The binder covered a largely helical face of holo-[acyl-carrier-protein] synthase, where exposed hydrophobic side chains lay among several arginines. It was a minibinder of 77 residues.

Target sequence: MAQILGIGTDIVECLRIAQMIERHGELFITRVYTPHEIQYCQSRKAATQHFAGRWAAKEAVLKALGTGWRKGISWRDIEIRNAPGGRPSVALRGGARDVVEQLGITEMHISISHCRSHATAYALAEGPDKGSDDEEDDDELDEL

Starting binder: MKEIIELIEKMSKKEKLDFAYFLFFVYGGLGLEEQDELMEELKKMSSDEISVALGQFIEELDKYDKEELKEVLEEMA

Modelled complex:
């Protein structure tokens, strides 16, 4: 059974994201979002909700890592991607990848939801199977 | 650092508060409630006091963040 090494959640008002975009434009957007994220969000109806969802997801990931400070992690080290079916996933690079490896995290799971007024996200940091170290392989062989 | 302070000092109080919000949001690593509390404190300050407080905050950032902030301030000015 896989270990849960961390969980994080965040909620953000879409208006805060809209105000940042309106007031600072590319200064804000390019400091937080990767080119791929920008292209995806700007291609969507209600683009601000998608930017807010990714903000919440990045925050949730940071919380799941347990880094109260960013600790050498850039916002763009946490990239939200969509598979060809639209399901979100996260790619971690740079400082975020380093922290993931140090903590023994094998997979980071995310979920994102938003409406007109708010976006929220969850992140779950998965570690190795507790029994995969030495002891639990037998259960799958006995499955009937 | 001196260039960053000079750019901030040229701003109006409103511009300093707009920059402060950007600074805390993007570089601060703060929760939304903490950010809101800091902004309310800054609003009570004079324009010159805000410049000092922002300079102190920026002093604690790493050199790469400081270099980026100089570019941001030049674009805002």
């Amino acid at each position: 059974m896989a270990q849960i090494l961390g969980i994080g959640t965040d909620i953000v008002e879409c208006l805060r994201i809209a105000q940042m975009i309106e007031r600072h434009g590319e200064l804000f957007i390019t400091r937080v979002y990767t080119p791929h994220e920008i292209q995806y969000c700007q291609s969507r109806k209600a683009a601000t909700q998608h930017f807010a969802g990714r903000w919440a997801a990045k925050e949730a990931v940071l919380k799941a890592l347990g880094t109260g400070w960013r600790k050498g992690i850039s916002w763009r080290d946490i990239e939200i991607r969509n598979a060809p079916g639209g399901r979100p996933s996260v790619a971690l690079r740079g400082g975020a990848r380093d922290v993931v490896e140090q903590l023994g995290i094998t997979e980071m799971h995310i979920s994102i939801s938003h409406c007109r007024s708010h976006a929220t996200a969850y992140a779950l940091a998965e570690g190795p199977d507790k029994g995969s170290d030495d002891e639990e392989d037998d259960d799958e062989l006995d499955e009937l | 650092m001196k260039e960053i302070i000079e750019l901030i000092e040229k701003m109006s109080k409103k511009e300093k508060l707009d920059f402060a919000y950007f600074l805390f949001f993007v570089y601060g690593g703060l929760g939304l409630e903490e950010q809101d509390e800091l902004m309310e404190e800054l609003k009570k300050m004079s324009s010159d006091e805000i410049s000092v407080a922002l300079g102190q905050f920026i002093e604690e950032l790493d050199k790469y963040d400081k270099e980026e902030l100089k570019e941001v301030l030049e674009e805002m000015a």

At the start, Tyr21, Phe22, Phe25 and Val26 on the binder's second helix lay across a patch formed by the target's Ile17, Met20, His24, Leu27, Phe28 and Trp55. The binder's fifth helix also covered Leu27, and its acidic residues paired with the target's Arg16, Arg23, Arg31 and Arg70.

All structures and outcomes here were computed, and none was measured. Each mutant was compared with the template, the best design up to that point.

## Mutant 1: position 25

Leucine in place of the binder's Phe25 was predicted to diminish binding. The ring had rested against the target's Ile17, Met20, Phe28 and Trp55, and the mutant could not be placed reliably. Leucine is hydrophobic too, but probably lacked the breadth to fill this site.

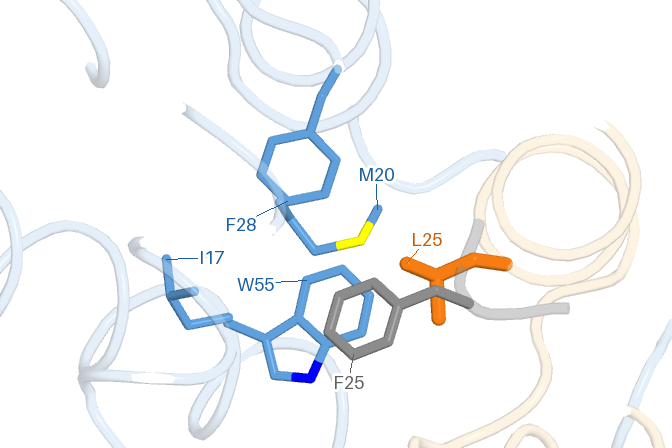
Leucine in place of Phe25 near target Ile17, Met20, Phe28 and Trp55, with the old side chain gray, the new one orange and target residues blue. These views use one predicted model apiece and draw its polar contacts as dashes; a bond that most other predictions lack is treated as absent in the text.

## Mutant 2: positions 22, 36 and 76

Lysine in place of Phe22, glutamine in place of Asp36 and glutamate in place of Met76 were predicted to diminish binding sharply. No dependable pose emerged. The binder's Phe22 and Met76 had both covered the target's His24 and Leu27, where charged replacements would plausibly fit poorly, and glutamine could not keep Asp36's salt bridge to target Arg16.

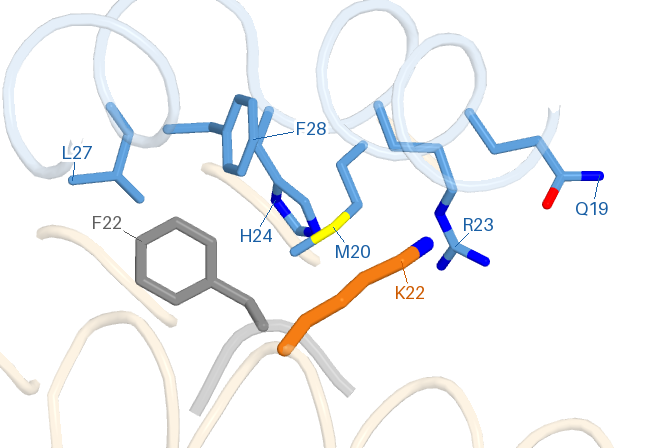
Lysine in place of Phe22, with target Met20, His24, Leu27 and Phe28.

## Mutant 3: position 72

With leucine in place of Val72, predicted binding diminished. This fifth-helix valine had leaned on the target's Leu27. The longer side chain may have crowded that contact, though the mutant's pose was too uncertain to tell.

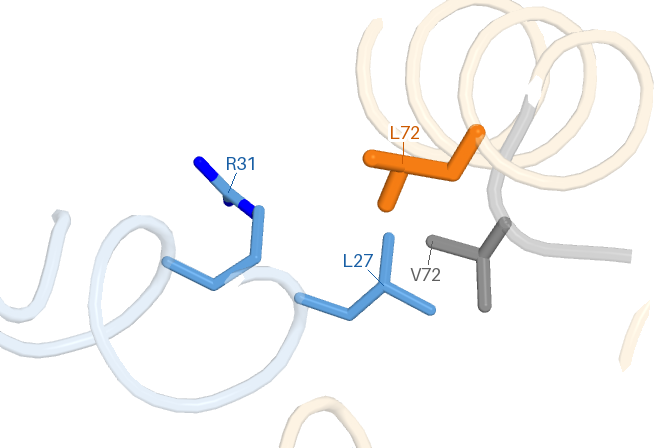
Leucine in place of Val72, laid onto the template's pose, near target Leu27 and Arg31.

## Mutant 4: positions 30, 62 and 64

Isoleucine in place of Leu30, glutamate in place of Asp62 and histidine in place of Tyr64 were predicted to boost binding. None of the old residues had held a steady contact. Glu62, on a binder loop, now hydrogen-bonded to the backbone of target Gly72, perhaps thanks to its extra length, and binder Asp18 gained a backbone hydrogen bond with target His24. Ile30 and His64 made no lasting contact, but the credit could not be divided. This mutant became the template.

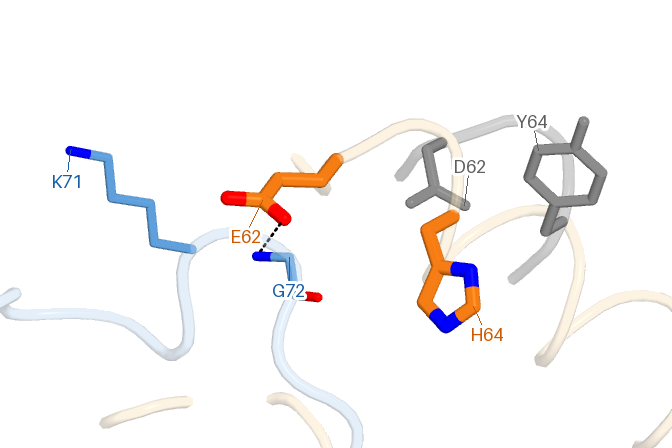
Glutamate in place of Asp62 and histidine in place of Tyr64, with target Lys71 and Gly72.

## Mutant 5: position 22

Methionine in place of Phe22 was predicted to diminish binding greatly. The binder's ring had spanned the target's Met20, His24, Leu27 and Phe28, and without it the model found no trustworthy arrangement. In this template, a flexible chain apparently could not stand in for the ring.

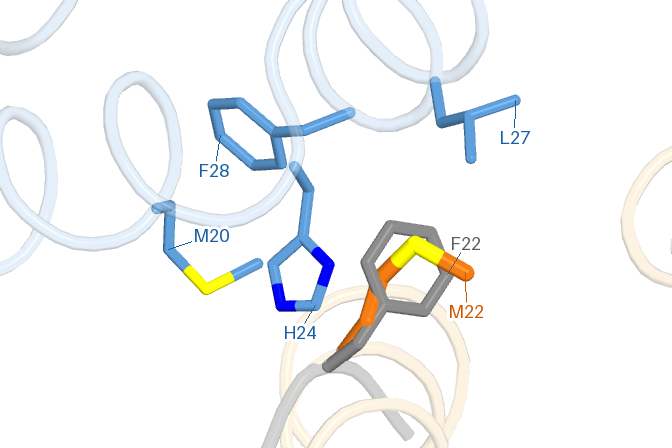
Methionine in place of Phe22 beside target Met20, His24, Leu27 and Phe28.

## Mutant 6: position 65

Predicted binding diminished steeply with leucine in place of Asp65. That fifth-helix aspartate had formed a salt bridge with the target's Arg70, which leucine cannot do. Losing the pair may explain why the pose became uncertain.

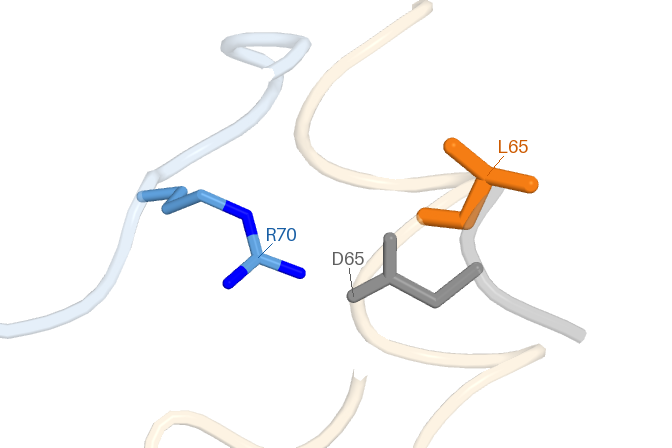
Leucine in place of Asp65, overlaid on the template's pose, near target Arg70.

## Mutant 7: positions 25, 29 and 68

Tyrosine in place of Phe25, valine in place of Gly29 and arginine in place of Glu68 were together predicted to diminish binding severely. The binder had no reliable placement. Possible causes were a hydroxyl in Phe25's hydrophobic site, added bulk where Gly29 had grazed target Trp69, and a positive charge near target Arg31.

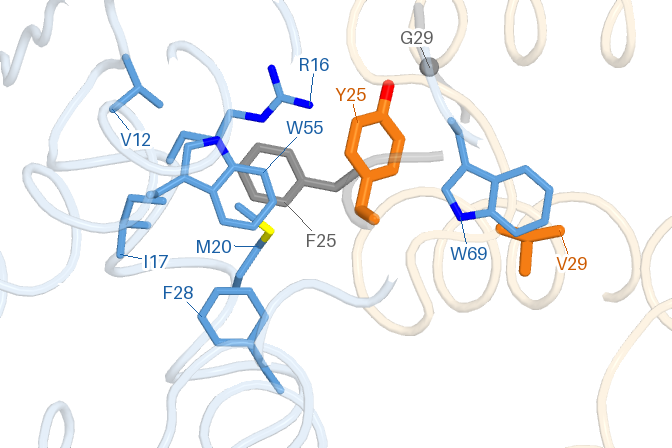
Tyrosine in place of Phe25 and valine in place of Gly29, with target Met20, Phe28, Trp55 and Trp69.

## Mutant 8: position 32

Tyrosine in place of Leu32 was predicted to boost binding greatly. On the binder's third helix, leucine had touched only the target's Arg16. Tyrosine kept that contact, extended to target Asp10 and Val12, and hydrogen-bonded with Asp10 and Trp55. A long ring with a polar tip seemed well suited to this partly polar site. Binder Val72 also regained contact with target Leu27, and the mutant became the template.

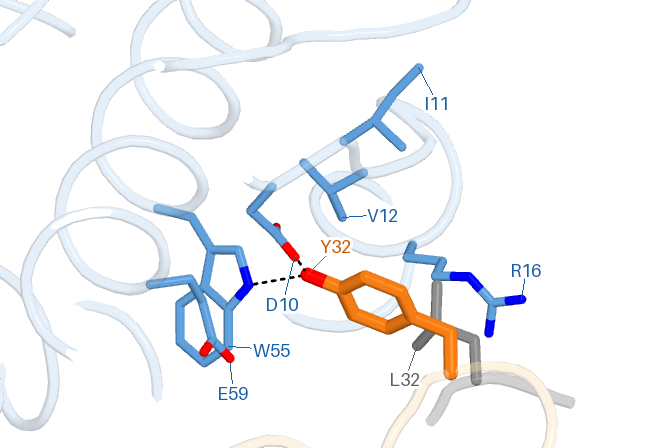
Tyrosine in place of Leu32 among target Asp10, Val12, Arg16 and Trp55.

## Mutant 9: positions 25, 32 and 60

Histidine in place of Phe25, aspartate in place of Tyr32 and threonine in place of Glu60 were predicted to diminish binding drastically. The pose was unresolved. Histidine presumably suited the hydrophobic patch poorly, while aspartate removed the ring that had reached the target's Asp10 and Trp55. Binder Glu60 had made no stable contact.

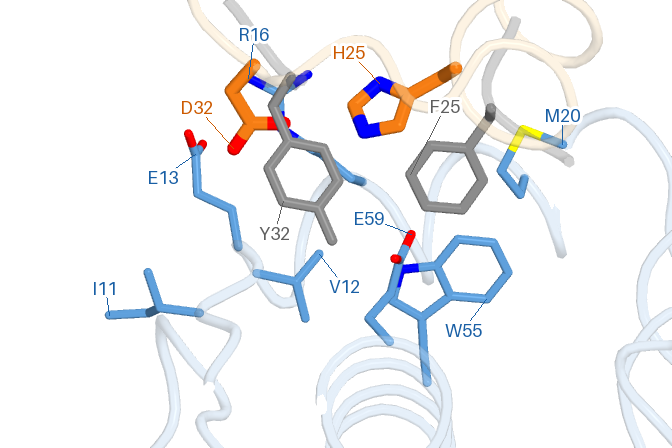
Aspartate in place of Tyr32 and histidine in place of Phe25, laid onto the template's pose, near target Val12, Arg16, Met20 and Trp55.

## Mutant 10: positions 21, 32 and 62

Lysine in place of Tyr21, arginine in place of Tyr32 and glycine in place of Glu62 greatly diminished predicted binding. The binder's Arg32 formed a salt bridge with target Glu13, but sat close to the like-charged Arg16 and lost the tyrosine's hydrogen bonds. Lys21 only brushed target Met20, Gly62 gave up the contacts with target Lys71 and Gly72, and binder Val72 left target Leu27. The new salt bridge evidently did not compensate.

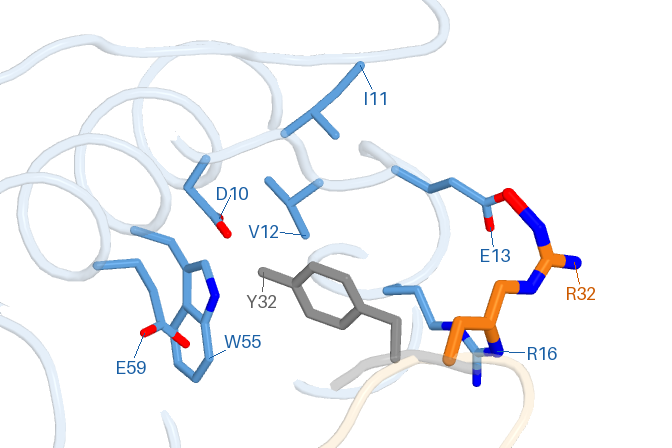
Arginine in place of Tyr32, with target Asp10, Glu13, Arg16 and Trp55.

## Mutant 11: positions 27, 60 and 71

Arginine in place of Tyr27, lysine in place of Glu60 and glutamine in place of Glu71 were predicted to diminish binding. The binder's Tyr27 had skimmed target Arg31 and Arg70, whereas its replacement lay against Trp69. Gln71 lost the glutamate's salt bridge to Arg31, and position 60 still had no steady partner. All three substitutions made the binder more positive, a likely drawback against this arginine-rich face.

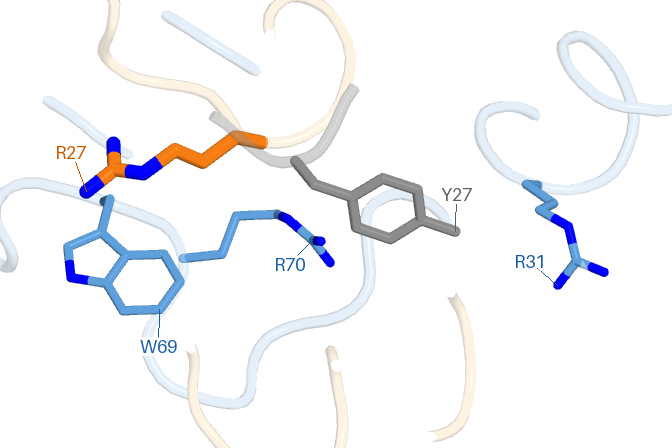
Arginine in place of Tyr27 near target Arg31, Trp69 and Arg70.

## Mutant 12: positions 29, 62 and 68

Histidine in place of Gly29, tyrosine in place of Glu62 and lysine in place of Glu68 were predicted to diminish binding substantially. His29 met the target's Trp75 and Lys68 hydrogen-bonded to the backbone of its Ile73, but Tyr62 lost the glutamate's contacts. The binder's Asp65 also parted from target Arg70, and its Val72 and Met76 from Leu27, suggesting that the fifth helix had shifted.

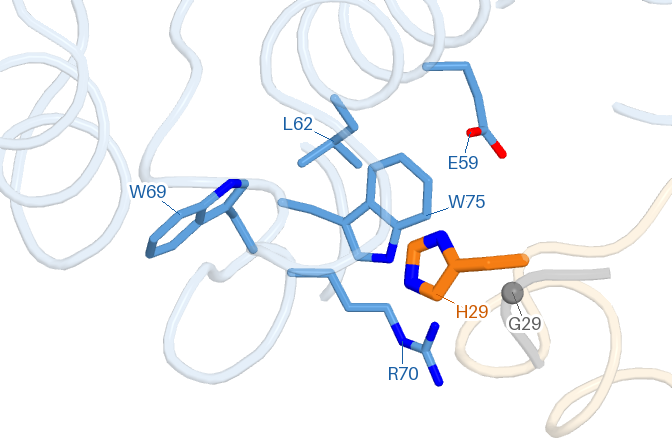
Histidine in place of Gly29, with target Trp69, Arg70 and Trp75.

## Mutant 13: positions 26, 27 and 60

With glutamate in place of Val26, alanine in place of Tyr27 and tyrosine in place of Glu60, predicted binding diminished heavily. The binder could not be positioned with confidence. Its Val26 had rested on target Phe28 and made a backbone hydrogen bond with Trp75, so a charge there was the likeliest problem. The other two positions had made little or no contact.

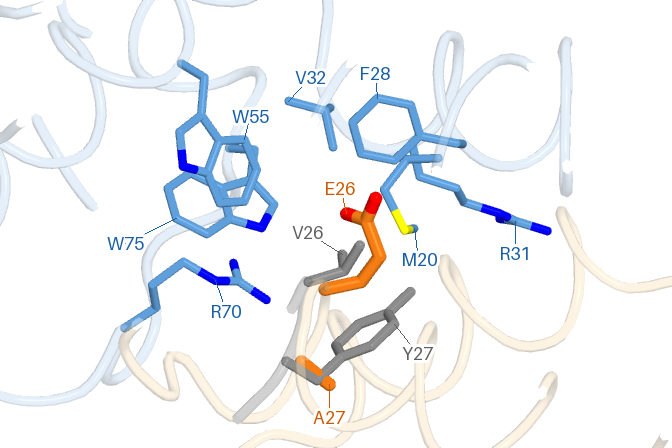
Glutamate in place of Val26 and alanine in place of Tyr27, overlaid on the template's pose, near target Phe28, Arg31, Arg70 and Trp75.

## Mutant 14: positions 21, 68 and 71

Phenylalanine in place of Tyr21, serine in place of Glu68 and aspartate in place of Glu71 were predicted to diminish binding sharply. Phe21 kept the contact with target Met20 and added Arg23, while Ser68, like the glutamate, only grazed Arg31. Asp71 lost the salt bridge to Arg31, probably for lack of reach, and binder Glu62 let go of target Lys71 and Gly72.

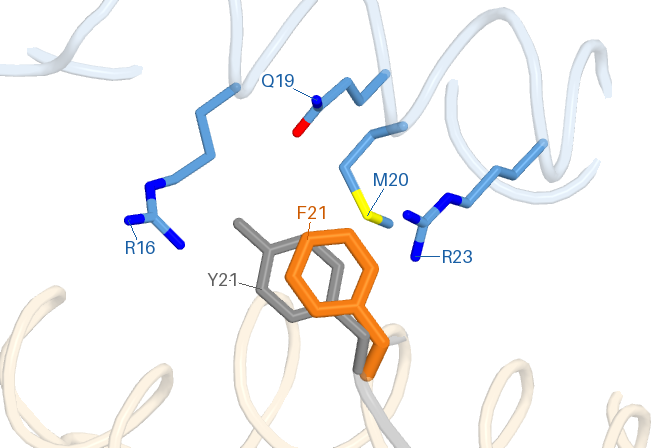
Phenylalanine in place of Tyr21 beside target Met20 and Arg23.

## Mutant 15: positions 29, 32 and 68

Leucine in place of Gly29, valine in place of Tyr32 and tyrosine in place of Glu68 diminished predicted binding by a wide margin. Leu29 gained contacts with the target's Leu62 and Gly68, and Tyr68 with its Leu27 and Arg31. However, the binder's Val32 reached only target Arg16, its Phe22 and Val72 left Leu27, and its Asp65 switched from Arg70 to Arg31. The new contacts seemed to come at the expense of better ones.

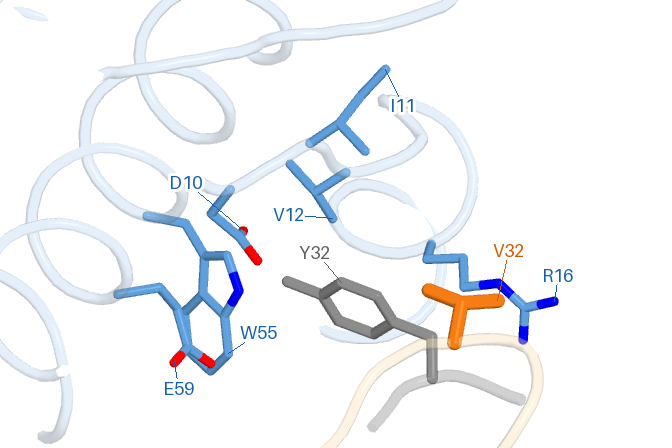
Valine in place of Tyr32, with target Asp10, Val12, Arg16 and Trp55.

## Mutant 16: positions 22, 40 and 46

Methionine in place of Phe22, alanine in place of Glu40 and asparagine in place of Ser46 were predicted to boost binding. Met22 kept the ring's partners and also reached target Arg31. Binder Tyr21 moved from target Met20 to Arg23, Met76 moved from Leu27 to His24, and Glu62 left Lys71. Positions 40 and 46 had no steady contact before or after.

Methionine alone had fared badly in mutant 5, before Tyr32 was present. That tyrosine or the accompanying substitutions may have made the difference, but the contacts did not settle it. This mutant became the template.

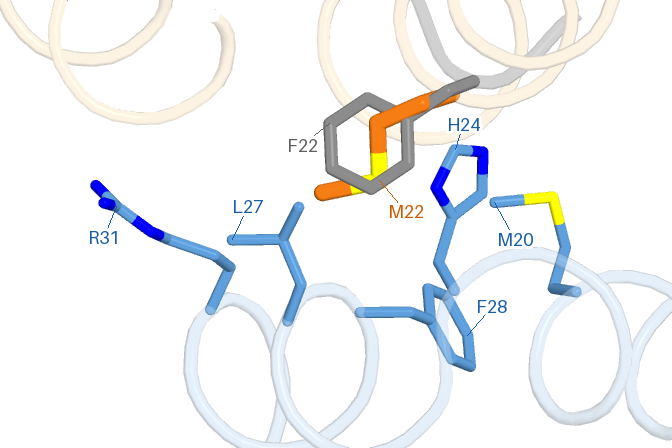
Methionine in place of Phe22 among target Met20, His24, Leu27, Phe28 and Arg31.

## Mutant 17: position 75

Tryptophan in place of Glu75 was predicted to diminish binding greatly. This fifth-helix glutamate had both lain against target Leu27 and formed a salt bridge with Arg31. A bulky, neutral ring could not supply the charge and may not have fitted, though the pose was too doubtful to say.

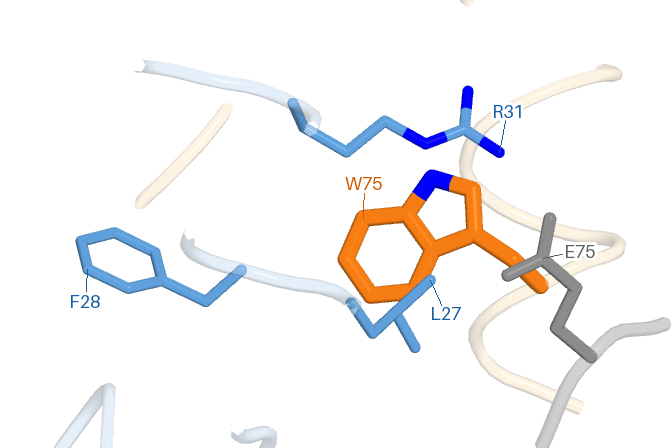
Tryptophan in place of Glu75, laid onto the template's pose, near target Leu27, Phe28 and Arg31.

## Mutant 18: positions 25, 32 and 36

Leucine in place of Phe25, valine in place of Tyr32 and glutamine in place of Asp36 were predicted to diminish binding severely. No credible pose remained. All three original residues had contacted the target's Arg16, and both rings had met its Trp55, so the substitutions probably undermined the same region.

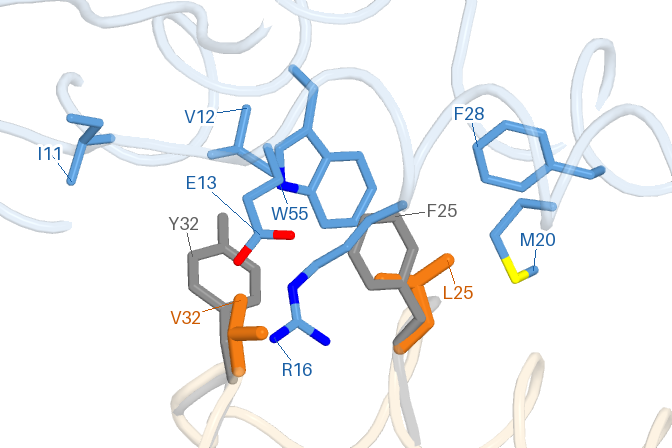
Leucine in place of Phe25 and valine in place of Tyr32, overlaid on the template's pose, near target Val12, Arg16, Phe28 and Trp55.

## What the predictions favored

Mutant 16 was the best design overall, with a confidently modelled interface and far stronger predicted binding than the starting binder. It carried Met22, Ile30, Tyr32, Ala40, Asn46, Glu62 and His64.

Final binder: MKEIIELIEKMSKKEKLDFAYMLFFVYGGIGYEEQDELMAELKKMNSDEISVALGQFIEELEKHDKEELKEVLEEMA

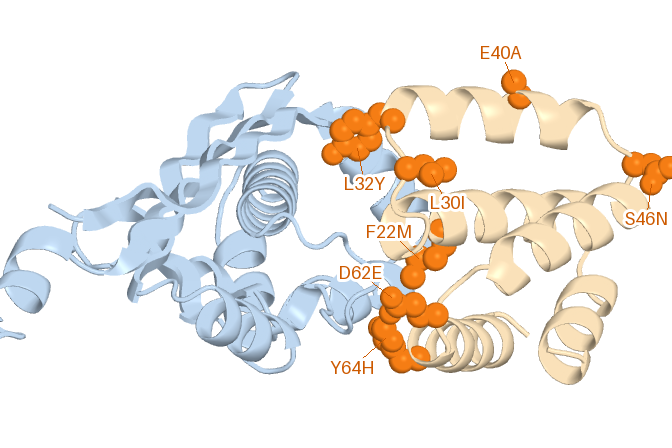
The whole final complex, with the target pale blue, the binder pale orange and side chains that differ from the start as orange spheres.

The predictions favored a hydrophobic center on the binder: phenylalanine at 25 against target Ile17, Met20, Phe28 and Trp55, valine at 26 on Phe28, and phenylalanine or, depending on context, methionine at 22. Nearby, valine at 72 suited target Leu27 better than leucine, and Met76 covered His24. The clearest single gain was tyrosine at 32, whose ring and hydroxyl engaged target Asp10, Val12, Arg16 and Trp55.

Around that center, the models favored acidic binder residues: Asp18 for target Arg23, Asp36 for Arg16, and Glu71 and Glu75 for Arg31. Asp65 was also worth keeping, although its bridge to Arg70 was absent from the final interface.

Though often tested only in combination, the changes to avoid were replacing Phe25 or Tyr32, putting charges into the hydrophobic center, enlarging Gly29, and neutralizing or shortening the acids that paired with the target's arginines.